User: The target here is a GatB/YqeY domain-containing protein from Bacteria, and the binder is a 64-residue minibinder. Here are both sequences.
Target: MNLKEKINNDLKEAMKSGDKIRLNTVRSIRALILEFEKSGANKELSPEDEVKLLTSAAKKRKDSIEQFRNAGRMDLVEQEEAELKVLLEYLPKQMTEEEIKTEVQKIIAETGAMGKEDFSKVMPAAMKLLKGKADGNLVRKVVESLLS
Starting binder: MSKEEYRKLARRIARGYMRELRSAPPAMRRYIVFEASDEFYERAGNPEELEPEEDLIIFLLDLV

Backbone model:
């Protein structure tokens, strides 16, 4: 079941249950899918696009949480945090730092990378392999650590 | 209610939210879209078809 199908089903279920936090979260995800499809003629979400869309949405919510907190709007902070928790349920399980390290070490071995000068070789390969499976900032941290 | 009538309702509701949406901070805009969606379903009687609400959402998103 792709993300669009799941979101459409979950929208109907959230309306029946009256779960407003879930309803709002599902609506926001559905709006992002509609915007994506409209931006390209008959464009369909790939699994990688789904993760990118959800990851970007989570980042925007974290930014909004900080803005609302700084403005003293703890009511909106609580709502955004609850919606963020639901949003993250749709993301595939992300790799741990140790799992990322294992994969980057394989790439380093395969490419013969030896130090920081090889970052521009290792980092793109790691991002391509781990796209959708791992947090990009964490991947960068691991690559930097292993090539130091 | 026919699909055309649902679509006209969605557009009428969307037009009613345009000014508020344009003036809202970016972080608040999705809450305004959700309010419009709530009004749509309340007036439409919670239809099983999602297409008219999709038209509402797309129309509002194009404004910003």
């Amino acid at each position: 079941m792709n993300l669009k199908e799941k979101i459409n089903n979950d929208l109907k279920e959230a309306m029946k249950s009256g779960d407003k936090i879930r309803l709002n979260t599902v609506r926001s995800i559905r709006a992002l899918i509609l915007e994506f499809e409209k931006s390209g003629a008959n464009k369909e979400l790939s699994p990688e696009d789904e993760v990118k869309l959800l990851t970007s949405a989570a980042k925007k919510r974290k930014d909004s949480i900080e803005q609302f907190r700084n403005a003293g709007r703890m009511d909106l902070v609580e709502q955004e945090e609850a919606e963020l928790k639901v949003l993250l349920e749709y993301l595939p399980k992300q790799m741990t730092e140790e799992e990322i390290k294992t994969e980057v070490q394989k790439i380093i071995a395969e490419t013969g990378a030896m130090g920081k000068e090889d970052f521009s070789k290792v980092m793109p390969a790691a991002m391509k392999l781990l796209k959708g499976k791992a947090d990009g900032n964490l991947v960068r941290k691991v690559v930097e650590s292993l090539l130091s | 209610m026919s699909k055309e009538e649902y679509r006209k309702l969605a557009r009428r509701i969307a037009r009613g939210y345009m000014r508020e949406l344009r003036s809202a901070p970016p972080a608040m805009r999705r809450y305004i879209v959700f309010e419009a969606s709530d009004e749509f379903y309340e007036r439409a009687g919670n239809p099983e078809e999602l297409e008219p609400e999709e038209d509402l959402i797309i129309f509002l998103l194009d404004l910003v």
What kind of surface does the binder face?

Expert: A helical one. On the target, L11, M15, A31, L34, F68 and L76 offer greasy patches. Around them sit basic residues (K12, K20, R27, R30, K38, R61) and two acids, E80 and E83. The binder faces this with helix 2, a loop and helix 3. Every structure and outcome we discuss is a prediction model's opinion of the interface, not a laboratory measurement.

User: The starting design is the first template. True or false: relative to it, D38Y/E54W/D62K would favor binding.

Expert: False; it is predicted to disfavor binding, by a wide margin. In the template, D38 on helix 2 pairs with target R27, while on helix 3 E54 pairs with target R30 and D62 with target K38. The model finds no reliable placement for the replacements. A likely reason is that three acids facing basic residues are lost together. The template stays.

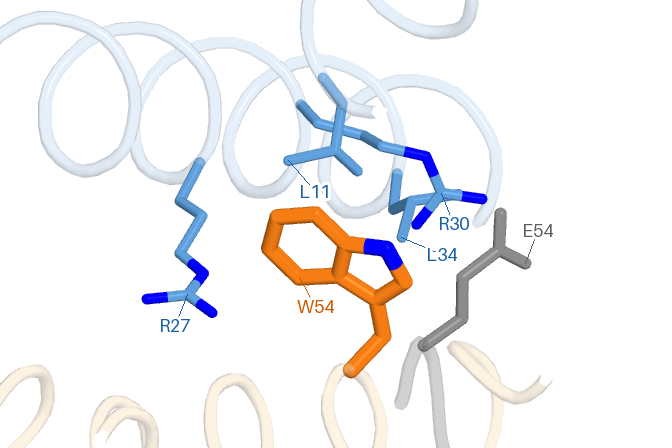
Close-up of E54W, with the old side chain in gray, the new one in orange and target residues L11, R27, R30 and L34 in blue. Here and below, any dashes link polar atoms that lie close in one sampled model; a bond that most other predictions lack is treated as absent in the text.

User: Would Y31F/L50Y/E54Q make the binder hold the target more firmly?

Expert: No, less firmly, by the model's estimate. Y31 on helix 2 lies against target F68 and Q79 and hydrogen-bonds to target E80; phenylalanine has no hydroxyl to do that. L50, in the loop, touches target N8, L11 and K12, and E54Q gives up a charge facing target R30. None of the new side chains is placed reliably, so the three effects can't be separated. The template stays.

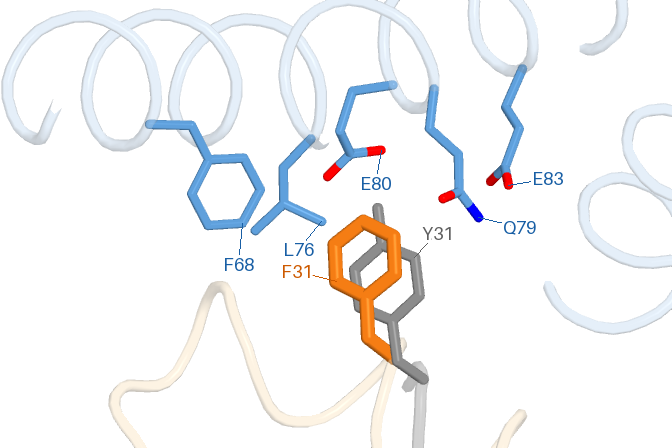
Close-up of Y31F, with target residues F68, L76, Q79, E80 and E83.

User: Does E48A, in the loop, do anything to binding at all?

Expert: Yes, it is predicted to weaken it. That is more than the contacts explain, since E48 only grazes target K12. Losing a negative charge near that lysine may contribute. The template stays.

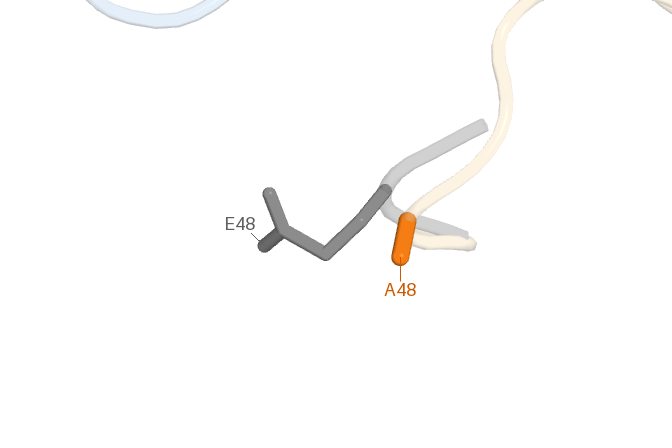
Close-up of E48A, where no target residue is close enough to be drawn.

User: What happens to affinity when R30E/D38I/D62P is introduced?

Expert: Predicted affinity falls sharply. The binder's R30, on helix 2, sits near target R61 but forms salt bridges with target E80 and E83. Glutamate would put like charge against those acids, a probable part of the problem. D38I and D62P also remove the partners of target R27 and K38, so the blame is shared. The template stays.

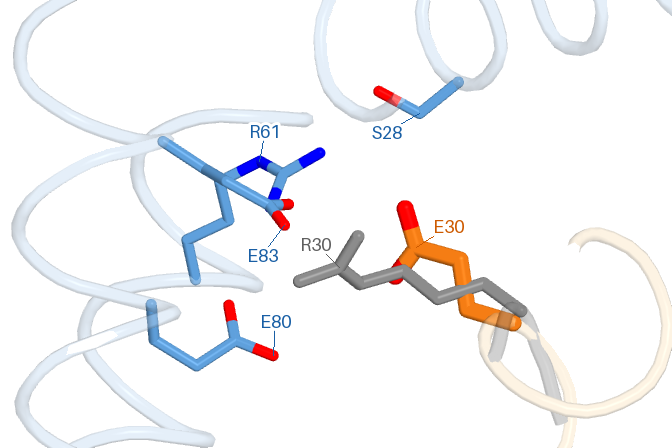
Close-up of R30E, with the variant laid onto the earlier design's pose and target residues S28, R61, E80 and E83.

User: True or false: F34Q/L50W/E54R would favor binding.

Expert: False; the model expects it to disfavor binding. F34, on helix 2, touches target N24, R27 and S28, but Q34 keeps only N24. W50 stays against target L11 and K12 and reaches M15, though it leaves N8. R54 keeps target L34 but loses the salt bridge to target R30, plausibly because both are now positive. The substitutions aren't tested apart, and the template stays.

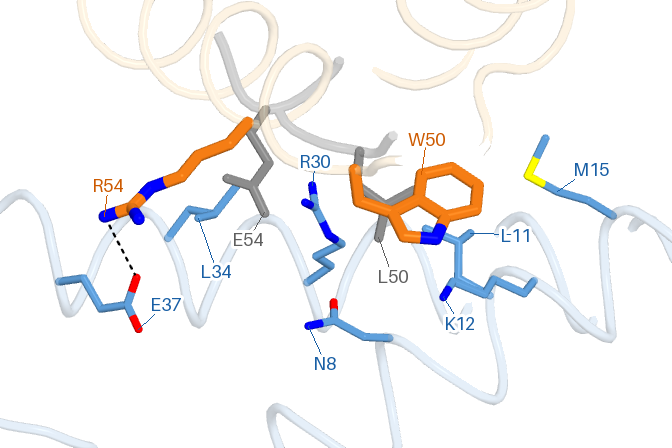
Close-up of L50W and E54R, with target residues N8, L11, K12, M15, R30, L34 and E37.

User: Would R22Q/L50P give a firmer hold?

Expert: Yes, more firmly, according to the prediction. Residue 22, on helix 1, has no steady target contact before or after. P50 gives up target N8 but keeps L11 and K12, and its backbone hydrogen-bonds to target R30. Nearby, E49 gains a salt bridge with target K12, while E54 loses its own with target R30. The loop changes are the likelier source of the gain, but the pair isn't split. This design becomes the template.

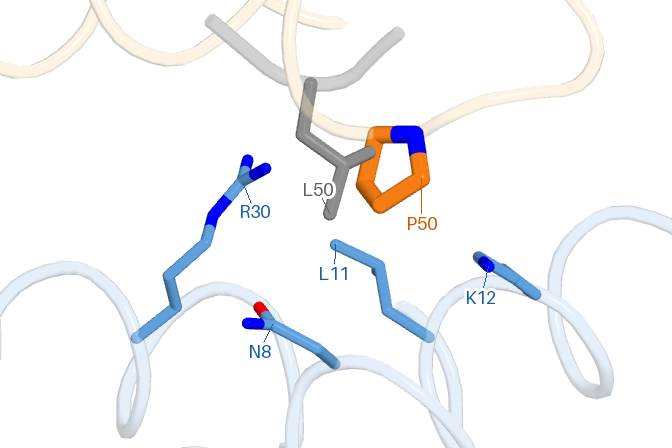
Close-up of L50P, with target residues N8, L11, K12 and R30.

User: Does E53D, on helix 3, do anything?

Expert: Yes, it is predicted to weaken binding. Both acids form a salt bridge with target R30, so charge alone isn't the answer. Aspartate is shorter, which may make the fit less favorable: the binder's R30 loses a hydrogen bond to target S28, and S37 loses its contact with target R27. The template stays.

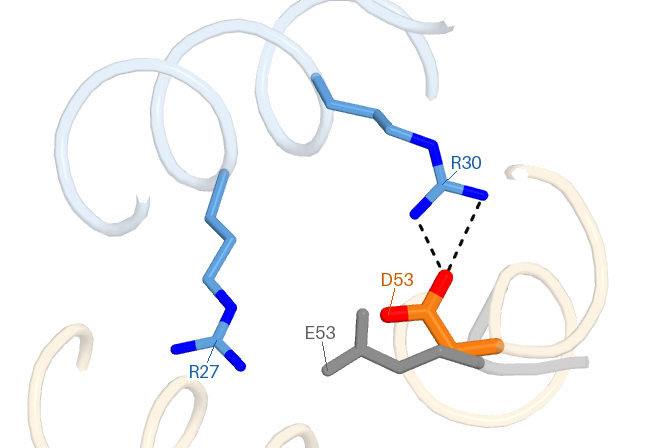
Close-up of E53D, with target residues R27 and R30.

User: What happens to affinity with S37Y, on helix 2?

Expert: Predicted affinity falls. Y37 still touches target R27, as S37 does, but neighboring D38 loses its salt bridge with that same arginine. The bulk of tyrosine may be crowding the pair. E54 regains its salt bridge with target R30, evidently not enough to compensate. The template stays.

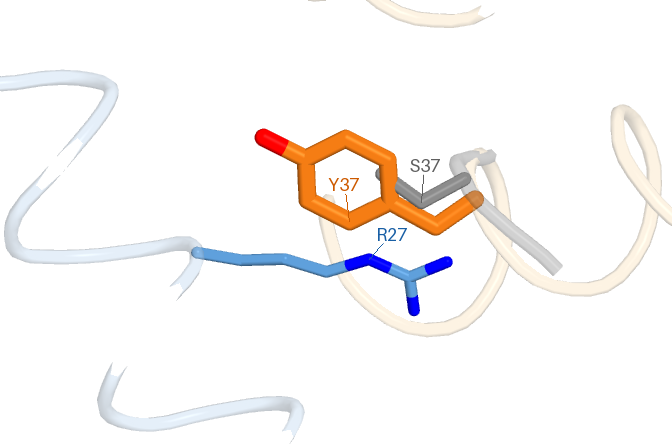
Close-up of S37Y, with target residue R27.

User: True or false: A27W/Y41L, both on helix 2, would favor binding.

Expert: False; it is predicted to disfavor binding strongly. A27 sits against target F68, and W27 adds contact with target Q67. Y41 rests on target M15, whereas L41 only brushes M15 and R27. More contact at 27 clearly doesn't rescue the round; a large side chain may fit poorly where alanine sits, but the two changes remain tangled. The template stays.

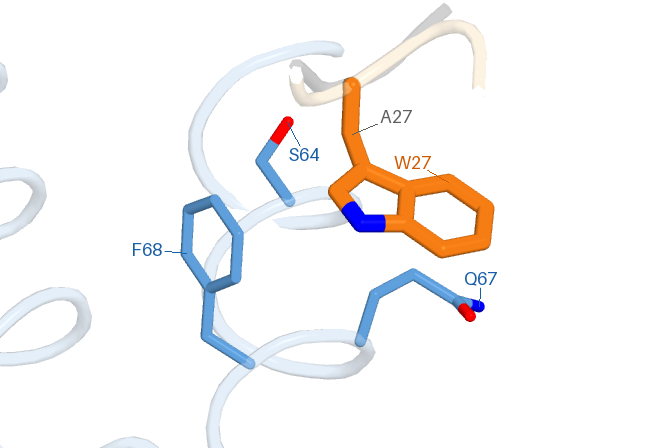
Close-up of A27W, with target residues S64, Q67 and F68.

User: Would E54P/I57V, on helix 3, hold the target more firmly?

Expert: No, far less firmly, in the model's view. E54 touches target L34, and I57 touches target A31 and L34; neither replacement is placed with confidence. Proline tends to disrupt helices, so E54P is the likelier culprit, though this round can't prove it. The template stays.

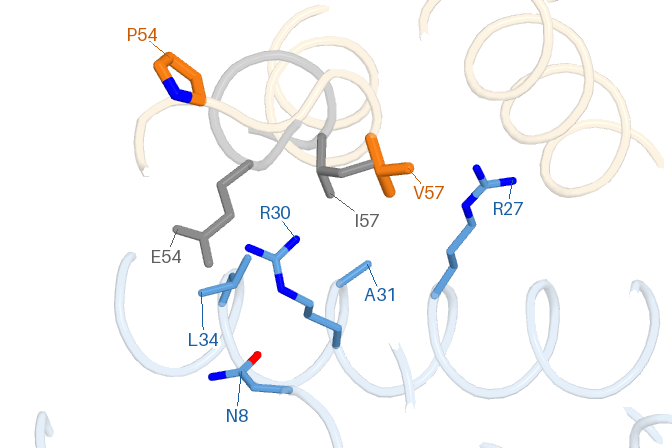
Close-up of I57V and E54P, with target residues N8, R27, R30, A31 and L34.

User: Does Y31T do anything to binding?

Expert: Yes, it weakens it greatly, by prediction. Y31 now touches target F68, L76 and Q79 and hydrogen-bonds to target E80. T31 has no steady target contact. Threonine is small and lacks an aromatic ring, which probably explains the loss, and here no other substitution shares the blame. The template stays.

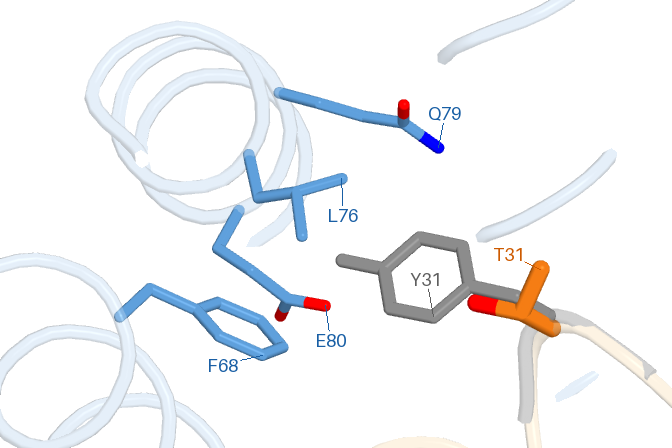
Close-up of Y31T, with target residues F68, L76, Q79 and E80.

User: What happens to affinity with F34Y?

Expert: Predicted affinity rises. F34 touches target N24 and R27. Y34 leaves R27 but keeps N24, adds S28 and E83, and hydrogen-bonds to both the backbone of N24 and E83. The added hydroxyl, on a ring that is otherwise the same, is the likely reason. This design becomes the template.

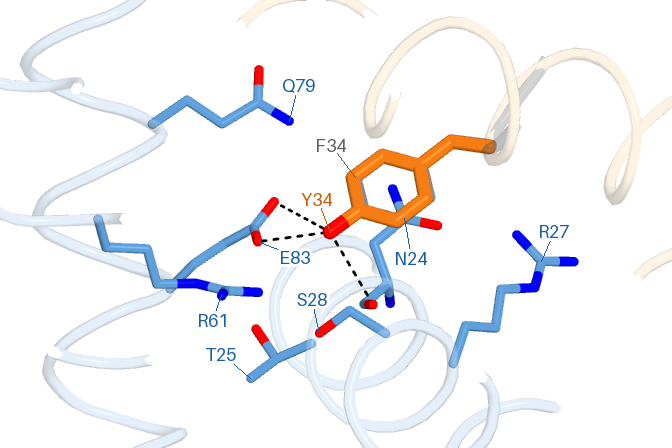
Close-up of F34Y, with target residues N24, T25, R27, S28, R61, Q79 and E83.

User: True or false: V33M/S37L/I57V would favor binding.

Expert: True, as the model sees it. On helix 2, V33 has no steady target contact, while M33 reaches target A31; L37 keeps the contact with target R27. On helix 3, V57 keeps target A31 and L34. The extra greasy contact from M33 may help, but the three substitutions arrive together and none can be credited alone. This design becomes the template.

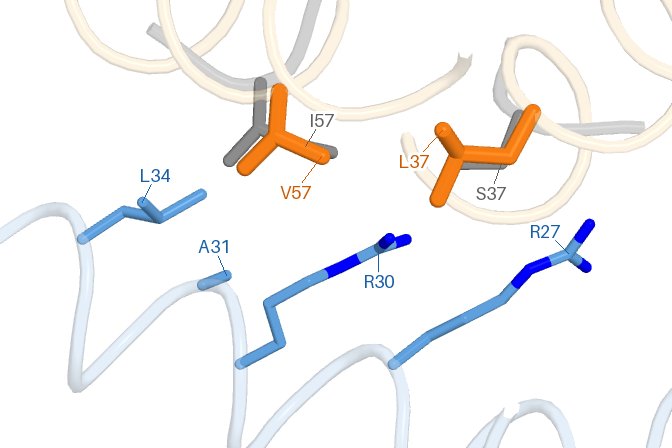
Close-up of I57V and S37L, with target residues R27, R30, A31 and L34.

User: Would D38E/E49R/E53L hold the target more firmly?

Expert: No, less firmly, the model predicts. E38 keeps D38's salt bridges with target K20 and R27. The visible losses are elsewhere: R49 abandons target K12, and L53 drops salt bridges with target R27 and R30. Swapping acids for a basic and a neutral residue beside basic partners is a plausible cause. The template stays.

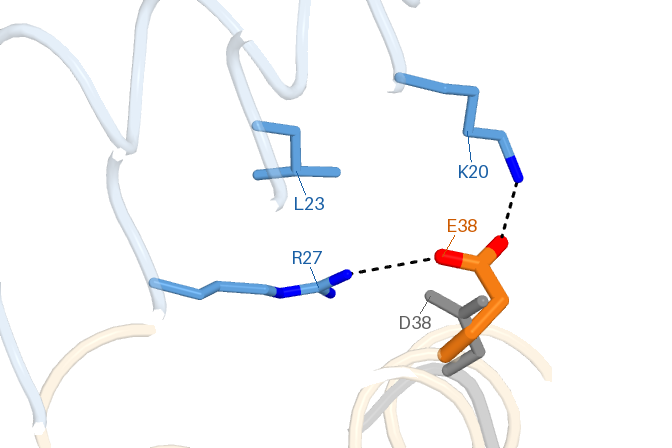
Close-up of D38E, with target residues K20, L23 and R27.

User: Does E49L/E54K/I58V do anything?

Expert: Yes, it is predicted to weaken binding. L49 loses the salt bridge with target K12 and merely skims K12 and M15. K54 still touches target L34, and V58 makes the same faint contacts with target L34 and K38 as I58. The lost charge pairing at 49 is the clearest suspect, not a proven one. The template stays.

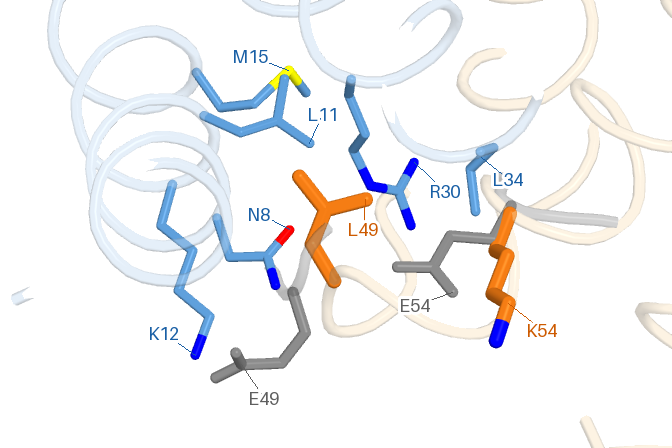
Close-up of E54K and E49L, with target residues N8, L11, K12, M15, R30 and L34.

User: What happens to affinity with R30Y?

Expert: Predicted affinity holds steady. Y30 keeps target S28 but gives up the salt bridges with target E80 and E83. It also removes a positive charge from beside target R61, and Y34 gains a hydrogen bond to that arginine. These losses and gains may roughly cancel. With no improvement, the template stays.

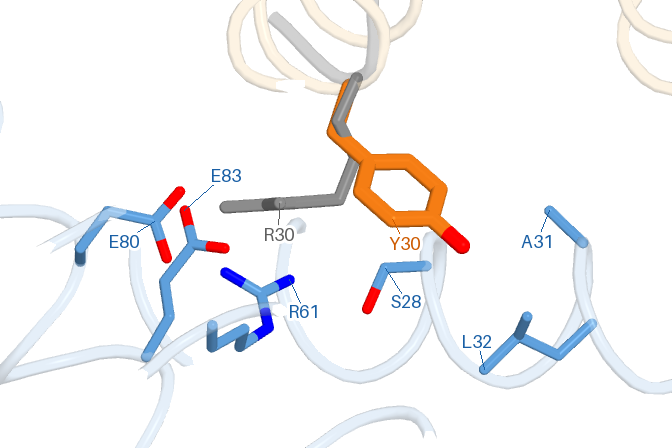
Close-up of R30Y, with target residues S28, A31, L32, R61, E80 and E83.

User: True or false: M33E/Y41R/E54P would favor binding.

Expert: False; a large loss is predicted. E33 loses M33's contact with target A31, R41 still touches target M15, and P54 trades target L34 for target R30. Proline within helix 3 is again a reasonable suspect, but the charge at 33 may matter too. The template stays.

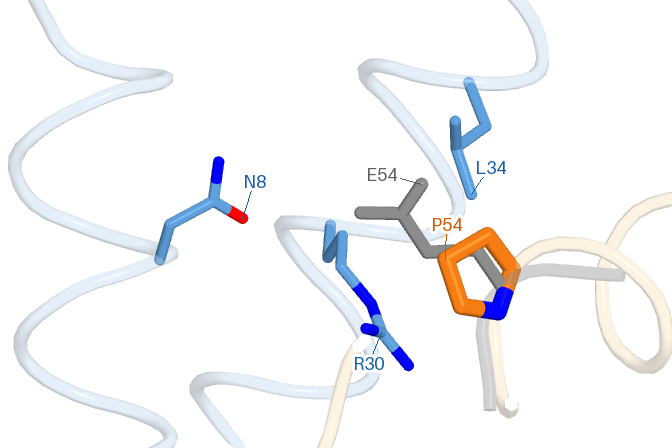
Close-up of E54P, with target residues N8, R30 and L34.

User: Would V57D hold the target more firmly?

Expert: No, much less firmly, by the model's reckoning. V57 touches target A31 and L34; D57 has no steady target contact. A charged side chain suits that greasy patch badly, the probable reason. M33 also loses target A31, and E53 its salt bridge with target R27. The template stays.

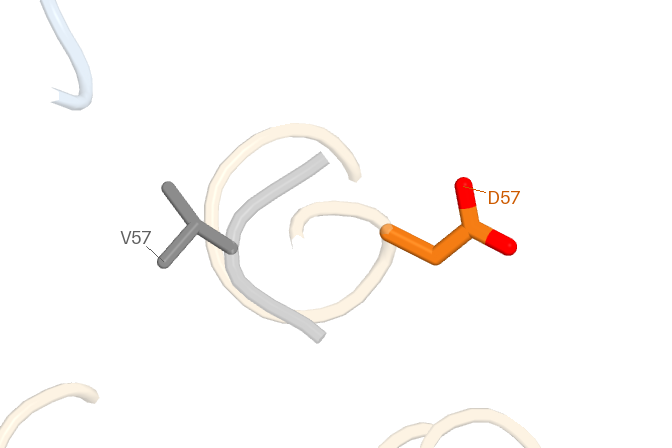
Close-up of V57D, with the old binder laid onto the new pose and no target residue close enough to be drawn.

User: Does A27L/Y34K do anything?

Expert: Yes, it is predicted to weaken binding severely. L27 keeps target F68 and adds S64. K34 gains a salt bridge with target E83 but loses the hydrogen bond to the backbone of target N24. Y31 and M33 also lose contacts, with target Q79 and A31. Lysine lacks tyrosine's aromatic ring, which may matter, but the contacts don't fully explain so large a drop. The template stays.

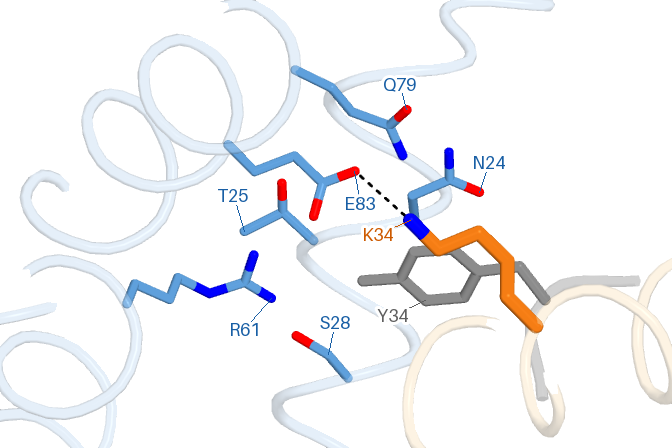
Close-up of Y34K, with target residues N24, T25, S28, R61, Q79 and E83.

User: So which design is the best overall?

Expert: The template formed by V33M/S37L/I57V, which also carries R22Q, L50P and F34Y. It is predicted to bind far better than the starting design, with a confidently modelled interface.
Final binder: MSKEEYRKLARRIARGYMRELQSAPPAMRRYIMYEALDEFYERAGNPEEPEPEEDLVIFLLDLV

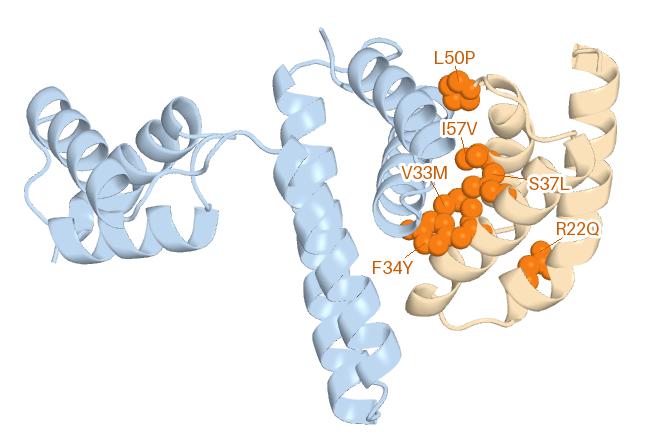
The whole final complex, with the target in pale blue, the binder in pale orange and the side chains that differ from the start as orange spheres.

User: What does this target want from a binder?

Expert: The predictions favor an aromatic residue with a hydroxyl at two helix 2 positions. Y31 serves target F68, L76, Q79 and E80, and Y34 serves target N24 and E83. The evidence is firmest for Y31 over threonine and Y34 over phenylalanine, each tested alone.

They also favor greasy side chains facing target A31 and L34. V57 fits, and aspartate there is strongly disfavored. M33 looks useful, though it is only tested in company.

Acids suit the basic stretch: D38 for target K20 and R27, E49 for K12, E53 for R27 and R30, and D62 for K38. At 53, even the shorter acid is disfavored. E54 is best left alone, since every replacement tried there falls in a losing round, and proline does so twice, heavily. P50 belongs to a winning pair, so its own share is unsettled.

Small A27 beside target F68 and Y41 on target M15 are also worth keeping, with the caution that their replacements are only tested in combinations. Position 30 is more forgiving: arginine and tyrosine come out about equal, while glutamate appears only in a heavily losing combination. At 37, leucine sits in a winning combination and tyrosine loses alone.

What to avoid, then, is charge against the greasy patch, lost acids beside the basic residues, and proline within helix 3. Extra contact alone is no guarantee of a better predicted binder.